The target was an EsaB/YukD family protein from Gemmiger. Its site comprised an exposed strand, a neighbouring helix and a patch of nonpolar side chains bordered by polar ones.

Target sequence: MILVEVSVPALGHSYDFELEETARVELLIREMVETICQKERLQAFEEGQPFSLYSPEGRARLDPQGTLARNGVRAGQQLLLL

Starting minibinder, 66 residues: MRSSAKPRSANESEVYIKLLLEAFEIALEALAEIEDEDSEEYIEIAKLIEKILYYIYRYLLKKARQ

Structure prediction before any mutation:
């Protein structure tokens, strides 16, 4: 697992997550969204809009079918969930 | 059941405009490389750009009200 900071513009908050770098990005997105919704007691955050992860340092949208490791994400990076 | 995404802490941070501007630039560059404007990839990136612009707009409105 690697520690990353995930900024969420929809909420105006950022969150520190430990993410399994060998898991698919699409799974990580789903689990993070579920966790944030439980923590914030929100349902509107999940209203059918797909989310993507962006790596500003890697200058790329992460491939949802790939892994963090395959996308070159490293511990301590900032990611953007939008 | 084992989770692949474990929250370490929940931090409140209001500063993310630089990340949004970087994401906007990256999305525009990706869009410029796709010639087929009817492709699923083009449409997906165009929708993402709209979303980024909306959040930038929300940030600017919040700053104007301060």
């Amino acid at each position: 697992m690697i520690l990353v900071e995930v900024s969420v513009p929809a909420l105006g908050h950022s969150y520190d997550f430990e993410l399994e770098e060998t898991a698919r990005v699409e799974l990580l997105i789903r689990e993070m969204v579920e966790t944030i919704c439980q923590k914030e007691r929100l349902q509107a955050f999940e209203e059918g809009q797909p989310f993507s992860l962006y790596s500003p340092e890697g200058r790329a949208r992460l491939d949802p079918q790939g892994t963090l490791a395959r996308n070159g994400v490293r511990a301590g990076q900032q990611l953007l969930l939008l | 059941m084992r989770s692949s995404a474990k929250p370490r802490s929940a931090n409140e941070s209001e500063v993310y405009i630089k990340l949004l501007l970087e994401a906007f630039e990256i999305a525009l560059e990706a869009l410029a490389e796709i010639e087929d404007e009817d492709s699923e990839e083009y449409i997906e990136i165009a929708k993402l750009i709209e979303k980024i612009l909306y959040y930038i707009y929300r940030y600017l409105l919040k700053k104007a009200r301060q």

All structures and all effects on binding were computed, not measured. A script chose substitutions in the binder, making each variant from the best design so far, called the parent sequence.

L20A+I26V was predicted to leave binding about the same. Both substitutions shortened nonpolar side chains in the binder's first helix. Neither the starting design nor this variant could be placed reliably on the target, so there were no contacts to compare.

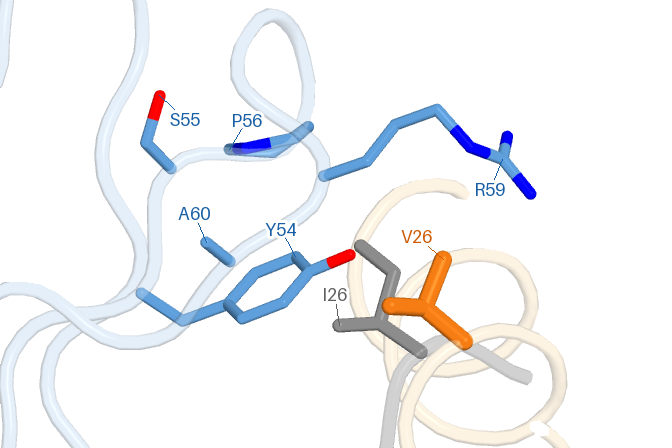
I26V, with the old side chain in gray, the new one in orange and target residues, including Tyr54, Pro56 and Arg59, in blue. These views use one predicted model apiece and draw its polar contacts as dashes; the text counts only contacts that most of the models share.

R8K+A10H made little difference to predicted binding. The binder's strand kept a positive charge and gained an imidazole ring, but its placement stayed uncertain.

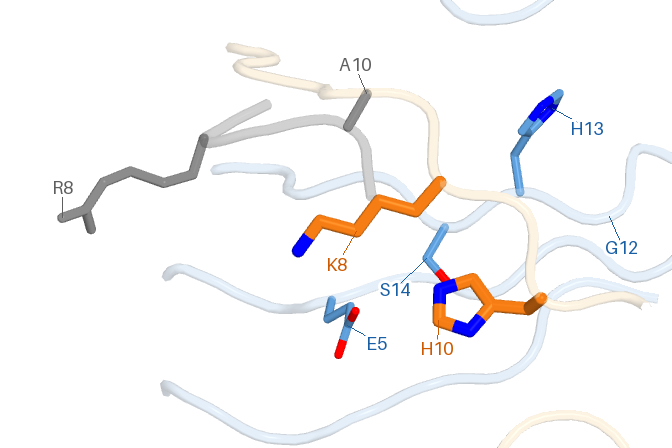
R8K+A10H near target Glu5, Gly12, His13 and Ser14, with the old binder overlaid on the new pose.

With S13D+L48F, predicted binding hardly moved. An acid in the loop after the strand and an aromatic ring in the second helix produced no dependable interface.

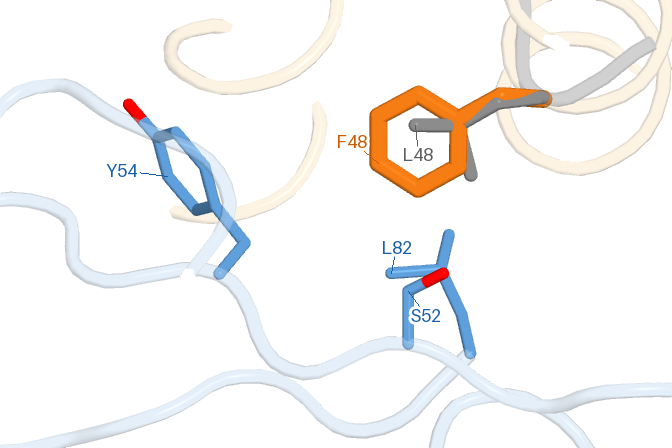
L48F beside target Ser52, Tyr54 and Leu82.

S3F+E22V was predicted to be roughly neutral for binding. The N-terminal loop and first helix became more hydrophobic without settling how the binder docked.

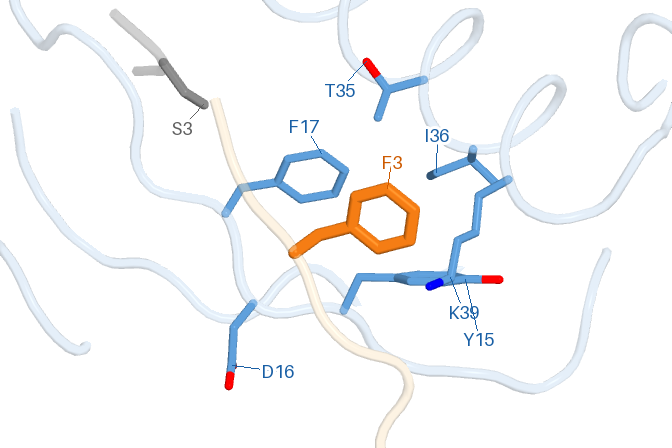
S3F near target Tyr15, Phe17 and Ile36, with the old binder overlaid on the new pose.

K6Q+R8A left predicted binding much as it was. Removing two positive charges from the strand gave no trustworthy pose, and the starting design remained the parent sequence.

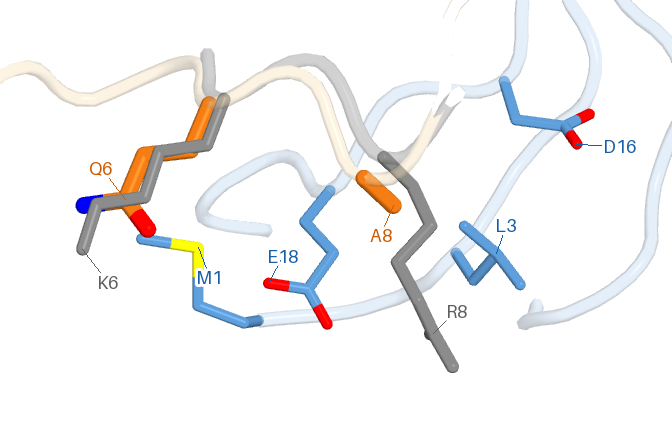
K6Q+R8A beside target Met1, Leu3, Asp16 and Glu18.

A23I+Y55F was predicted to improve binding greatly, and a defined interface emerged. Ile23 in the first helix rested against target Tyr54 and Pro56, while Phe55 in the second met target Pro9, Ala10 and Leu82. A larger aliphatic side chain and a ring without a hydroxyl to bury plausibly both suited this nonpolar patch, though neither was tested alone. Both were carried forward.

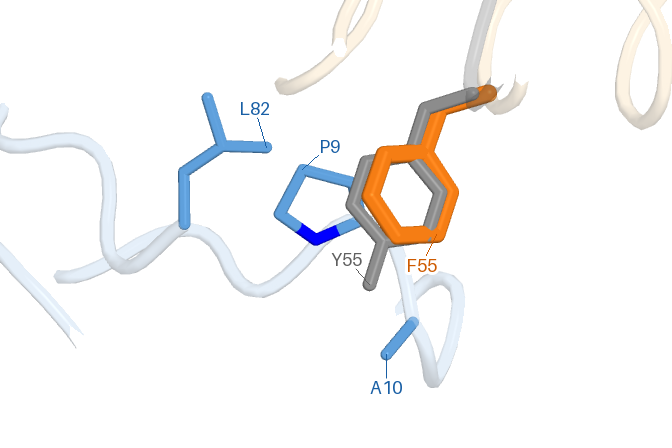
Y55F beside target Pro9, Ala10 and Leu82.

E22Q+I26V, in the first helix, was predicted to improve binding. Like their predecessors, Gln22 touched target Pro56 and Val26 touched target Arg59, while binder Glu12 gained contact with target His13. These contacts did not reveal whether the lost charge or the shorter side chain mattered. This variant became the parent sequence.

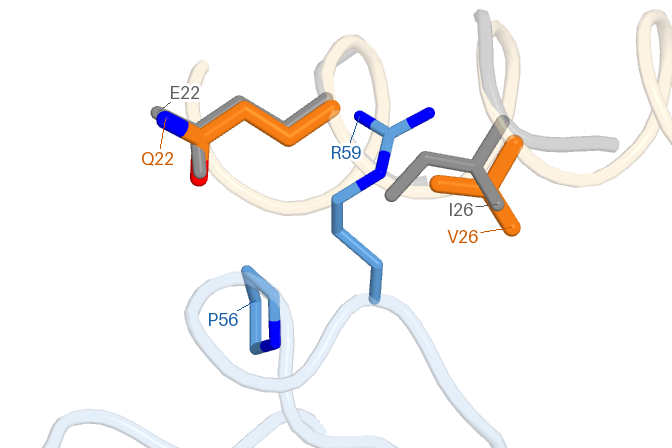
E22Q+I26V beside target Pro56 and Arg59.

R8S+A10P was predicted to impair binding severely. In the strand, Arg8 had paired its backbone with target Asp16 and formed a salt bridge to target Glu18, and Ala10 had touched target Tyr15. Neither replacement held a steady contact, and binder Ala5 and Ser9 lost hydrogen bonds too. Proline lacks a backbone NH and may have disrupted strand pairing, but losing the arginine could also have contributed.

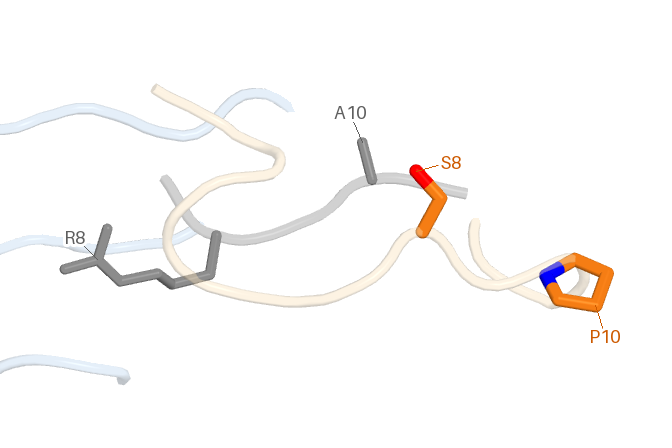
R8S+A10P, with the old binder overlaid on the new pose and no target residue near enough to show.

M1S+K18R had little predicted effect on binding. The binder's first residue had no lasting contact before or after. Arg18 in the first helix made a hydrogen bond to target Gln78 that lysine had not, but this brought no clear benefit, and the parent sequence stood.

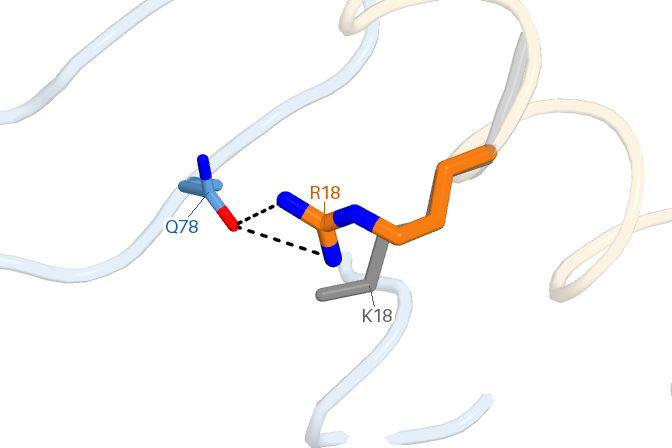
K18R beside target Gln78.

E14R+I45T was predicted to impair binding sharply. Neither position engaged the target steadily in either design, and binder Ile23 even gained contact with target Leu80, so the contacts did not explain the result. Reversing a loop charge or placing polar threonine in the second helix may have unsettled the binder's own fold.

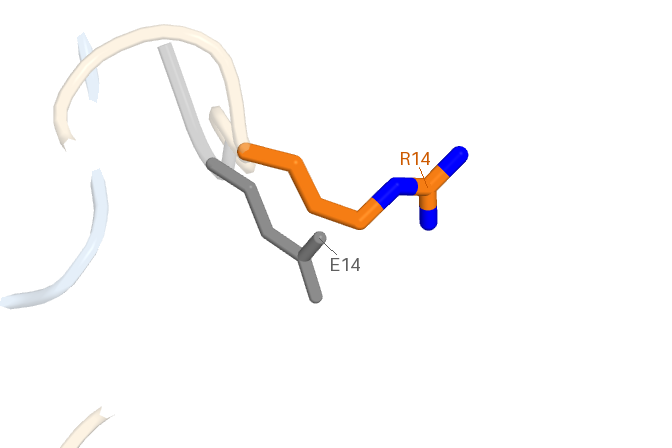
E14R, with no target residue near enough to show.

For A5I+Y16Q, the prediction was impaired binding. In the strand, Ala5 had touched target Phe17 and hydrogen-bonded through its backbone to target Glu31, whereas Ile5 met target Tyr15 and Lys39. In the first helix, Tyr16 had lain against target Pro9 and Gly12. Gln16 kept the proline contact and hydrogen-bonded to target Ser7, Val8 and His13. The pose shifted and binder Ser4 lost its backbone bonds, which perhaps outweighed the new contacts.

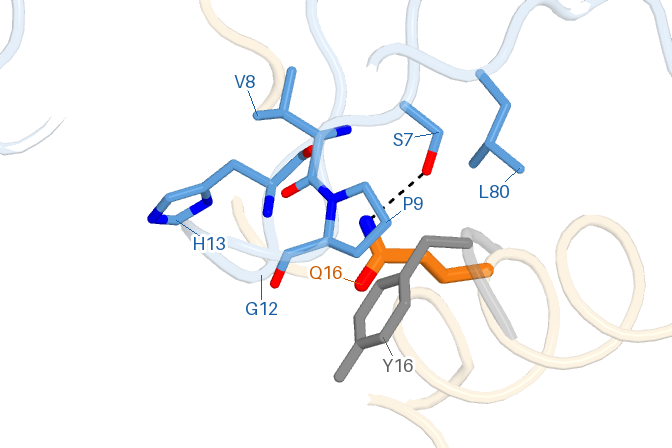
Y16Q among target Ser7, Val8, Pro9, Gly12 and His13.

S4D+P7A was predicted to impair binding. Asp4 in the N-terminal loop kept serine's backbone bonds to target Glu20 and Glu31 and added packing, but its negative charge lay close to the latter, a likely source of repulsion. In the strand, Ala7 kept proline's contact with target Phe17 while trading target Thr35 for Lys39.

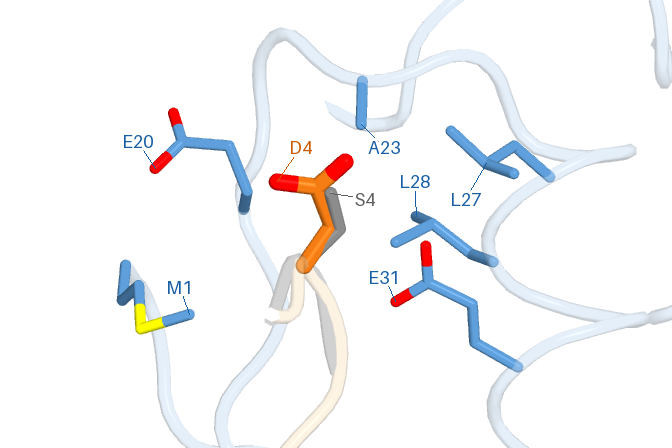
S4D near target Glu20, Ala23 and Glu31.

L19I+I23F, both in the first helix, impaired predicted binding. Leu19 had contacted target Pro56, Gln78 and Leu80, whereas Ile19 met target Glu5, Ser7 and Gln78. Phe23 spread beyond isoleucine's footprint to target Gln78, Leu79 and Leu80. Despite gains elsewhere, binder Ser13 lost its bond to target Gly12 and binder Leu20 left target Leu82, suggesting that the new shapes seated the helix less well.

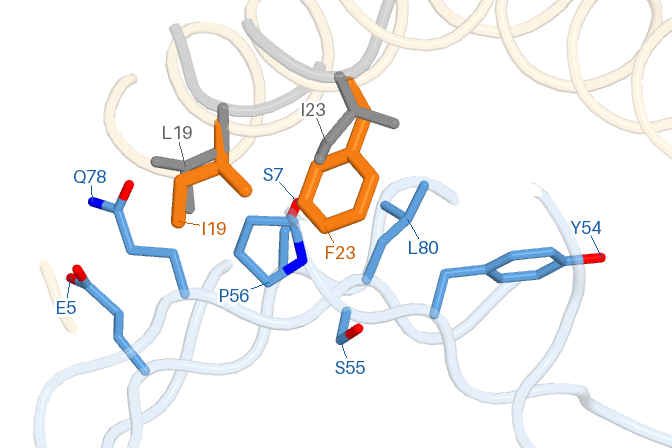
L19I+I23F near target Tyr54, Pro56, Gln78 and Leu80, with the old binder overlaid on the new pose.

V26E+K51I was predicted to impair binding greatly, and the binder could no longer be placed reliably. Val26 had touched target Arg59, while Lys51 in the second helix had lain against target Leu82 and hydrogen-bonded to its backbone. Isoleucine's side chain cannot make that bond, a possible cause, although the new acid could share the blame.

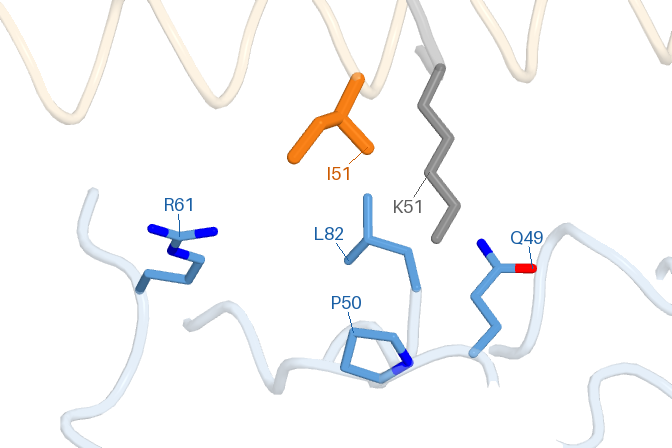
K51I near target Gln49, Pro50, Arg61 and Leu82.

With K6H+V26A, binding was predicted to be impaired. His6 retained lysine's contact with target Met1 and backbone pairing with target Glu18. Ala26 still reached target Arg59, now joined by binder Ile23. Such similar contacts offered no clear explanation.

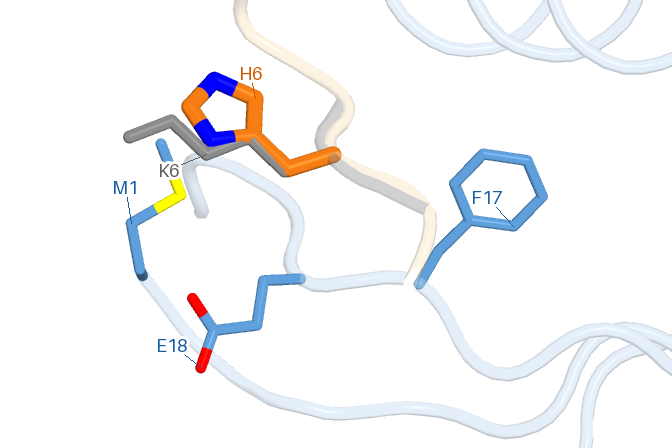
K6H beside target Met1, Phe17 and Glu18.

The loop substitutions S3K+S13L were predicted to impair binding heavily. Position 3 only grazed the target either way. Ser13 had paired its backbone with target Gly12, but Leu13 merely brushed target Ser14, and binder Glu12 lost target His13. The turn into the first helix may have depended on serine.

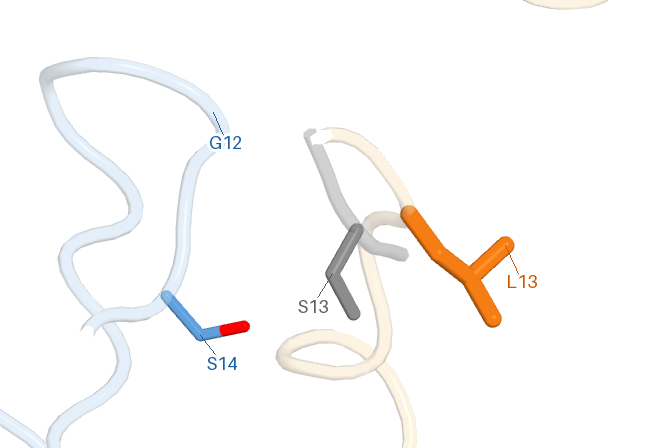
S13L beside target Gly12 and Ser14.

E25M+F55D brought a large predicted impairment of binding and left no dependable pose. Glu25 in the first helix had only skimmed target Arg59, whereas Phe55 had covered target Pro9, Ala10 and Leu82. Putting a charge against that nonpolar patch seemed the likelier cause, though it was not isolated.

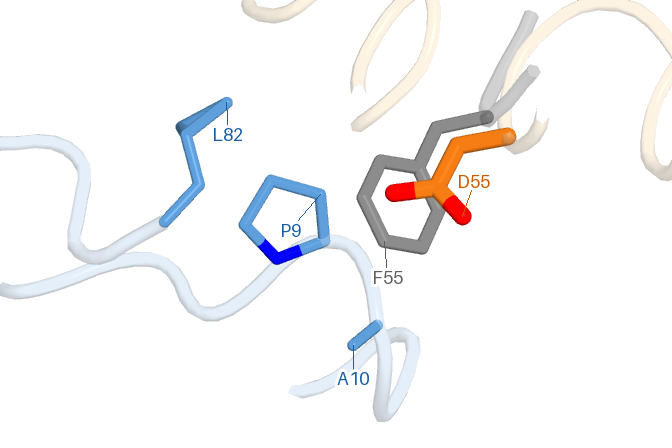
F55D beside target Pro9, Ala10 and Leu82.

A10P+S13A was predicted to impair binding severely. Position 10 lost its contact with target Tyr15, and position 13 its bond to target Gly12. The pose shifted, and binder Ser4 and Ala5 lost their backbone bonds. This again fitted proline disturbing the strand, but also fitted a need for Ser13.

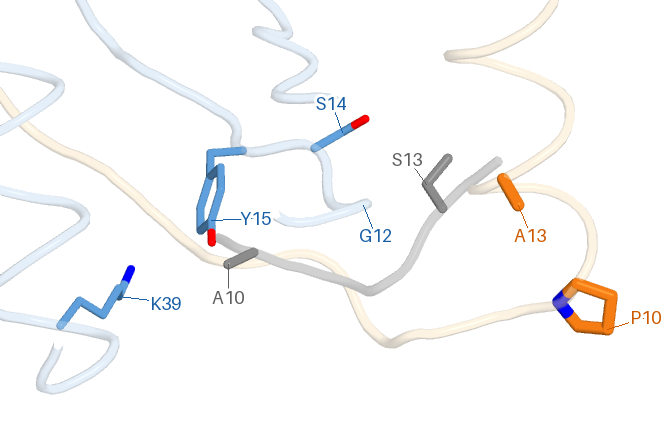
A10P+S13A near target Gly12, Ser14, Tyr15 and Lys39.

A10M+L19G greatly impaired predicted binding. Met10 kept alanine's contact with target Tyr15 and added target His13, but Gly19 scarcely reached target Pro56, Gln78 and Leu80, where leucine had nestled. Glycine probably left a gap and may have loosened the helix. A new salt bridge from binder Glu25 to target Arg59 did not rescue the variant.

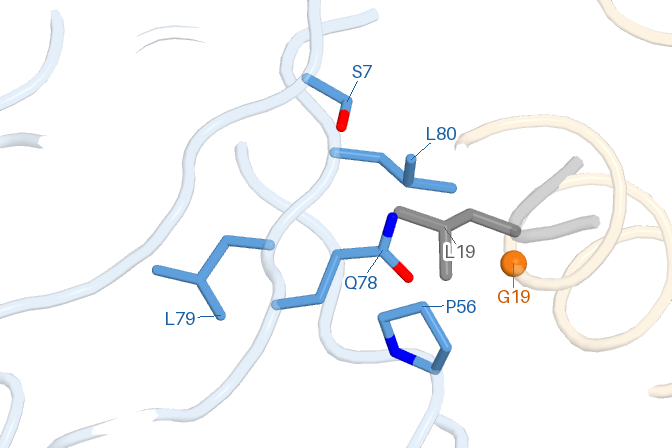
L19G near target Pro56, Gln78 and Leu80.

The best design carried E22Q+A23I+I26V+Y55F. It had a confidently modelled interface and was predicted to bind far better than the starting design.

Final sequence: MRSSAKPRSANESEVYIKLLLQIFEVALEALAEIEDEDSEEYIEIAKLIEKILYFIYRYLLKKARQ

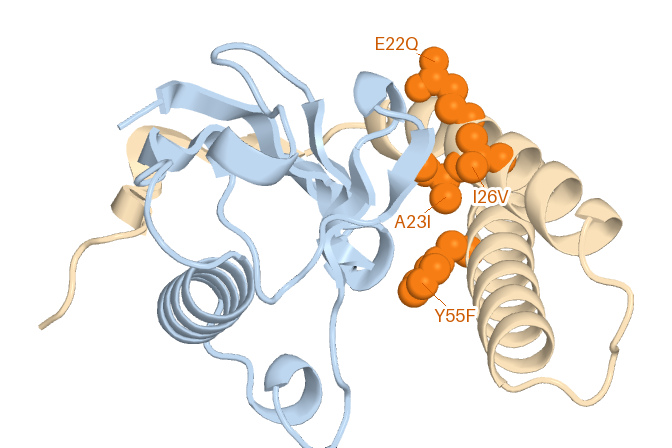
The whole final complex, with the target in pale blue, the binder in pale orange and side chains that differ from the start as orange spheres.

Overall, the predictions favored a binder that paired a strand with the target and laid two helices over its nonpolar patch. Binder residues 4 to 13 ran along target Glu20 to Gly12 through backbone hydrogen bonds. The preferred stretch had small, uncharged residues at 4 and 5, Arg8 facing target Glu18, and serine at 13.

In the helices, the predictions favored aromatic Tyr16 and Phe55 around target Pro9, and aliphatic Leu19, Leu20, Ile23 and Leu48 across target Tyr54, Pro56, Leu80 and Leu82. At the rim, neutral Gln22 met target Pro56, Val26 and acidic Glu29 met target Arg59, and Lys51 bonded to the target's C-terminal residue.

Because substitutions came in pairs, the features to avoid were inferred. In the binder, the predictions disfavored proline at 10, acids at 4 or 55, glycine or isoleucine at 19, an aromatic ring at 23, and the loss of Ser13 or Lys51. Extra contacts alone did not assure better predicted binding, particularly when backbone pairing was lost.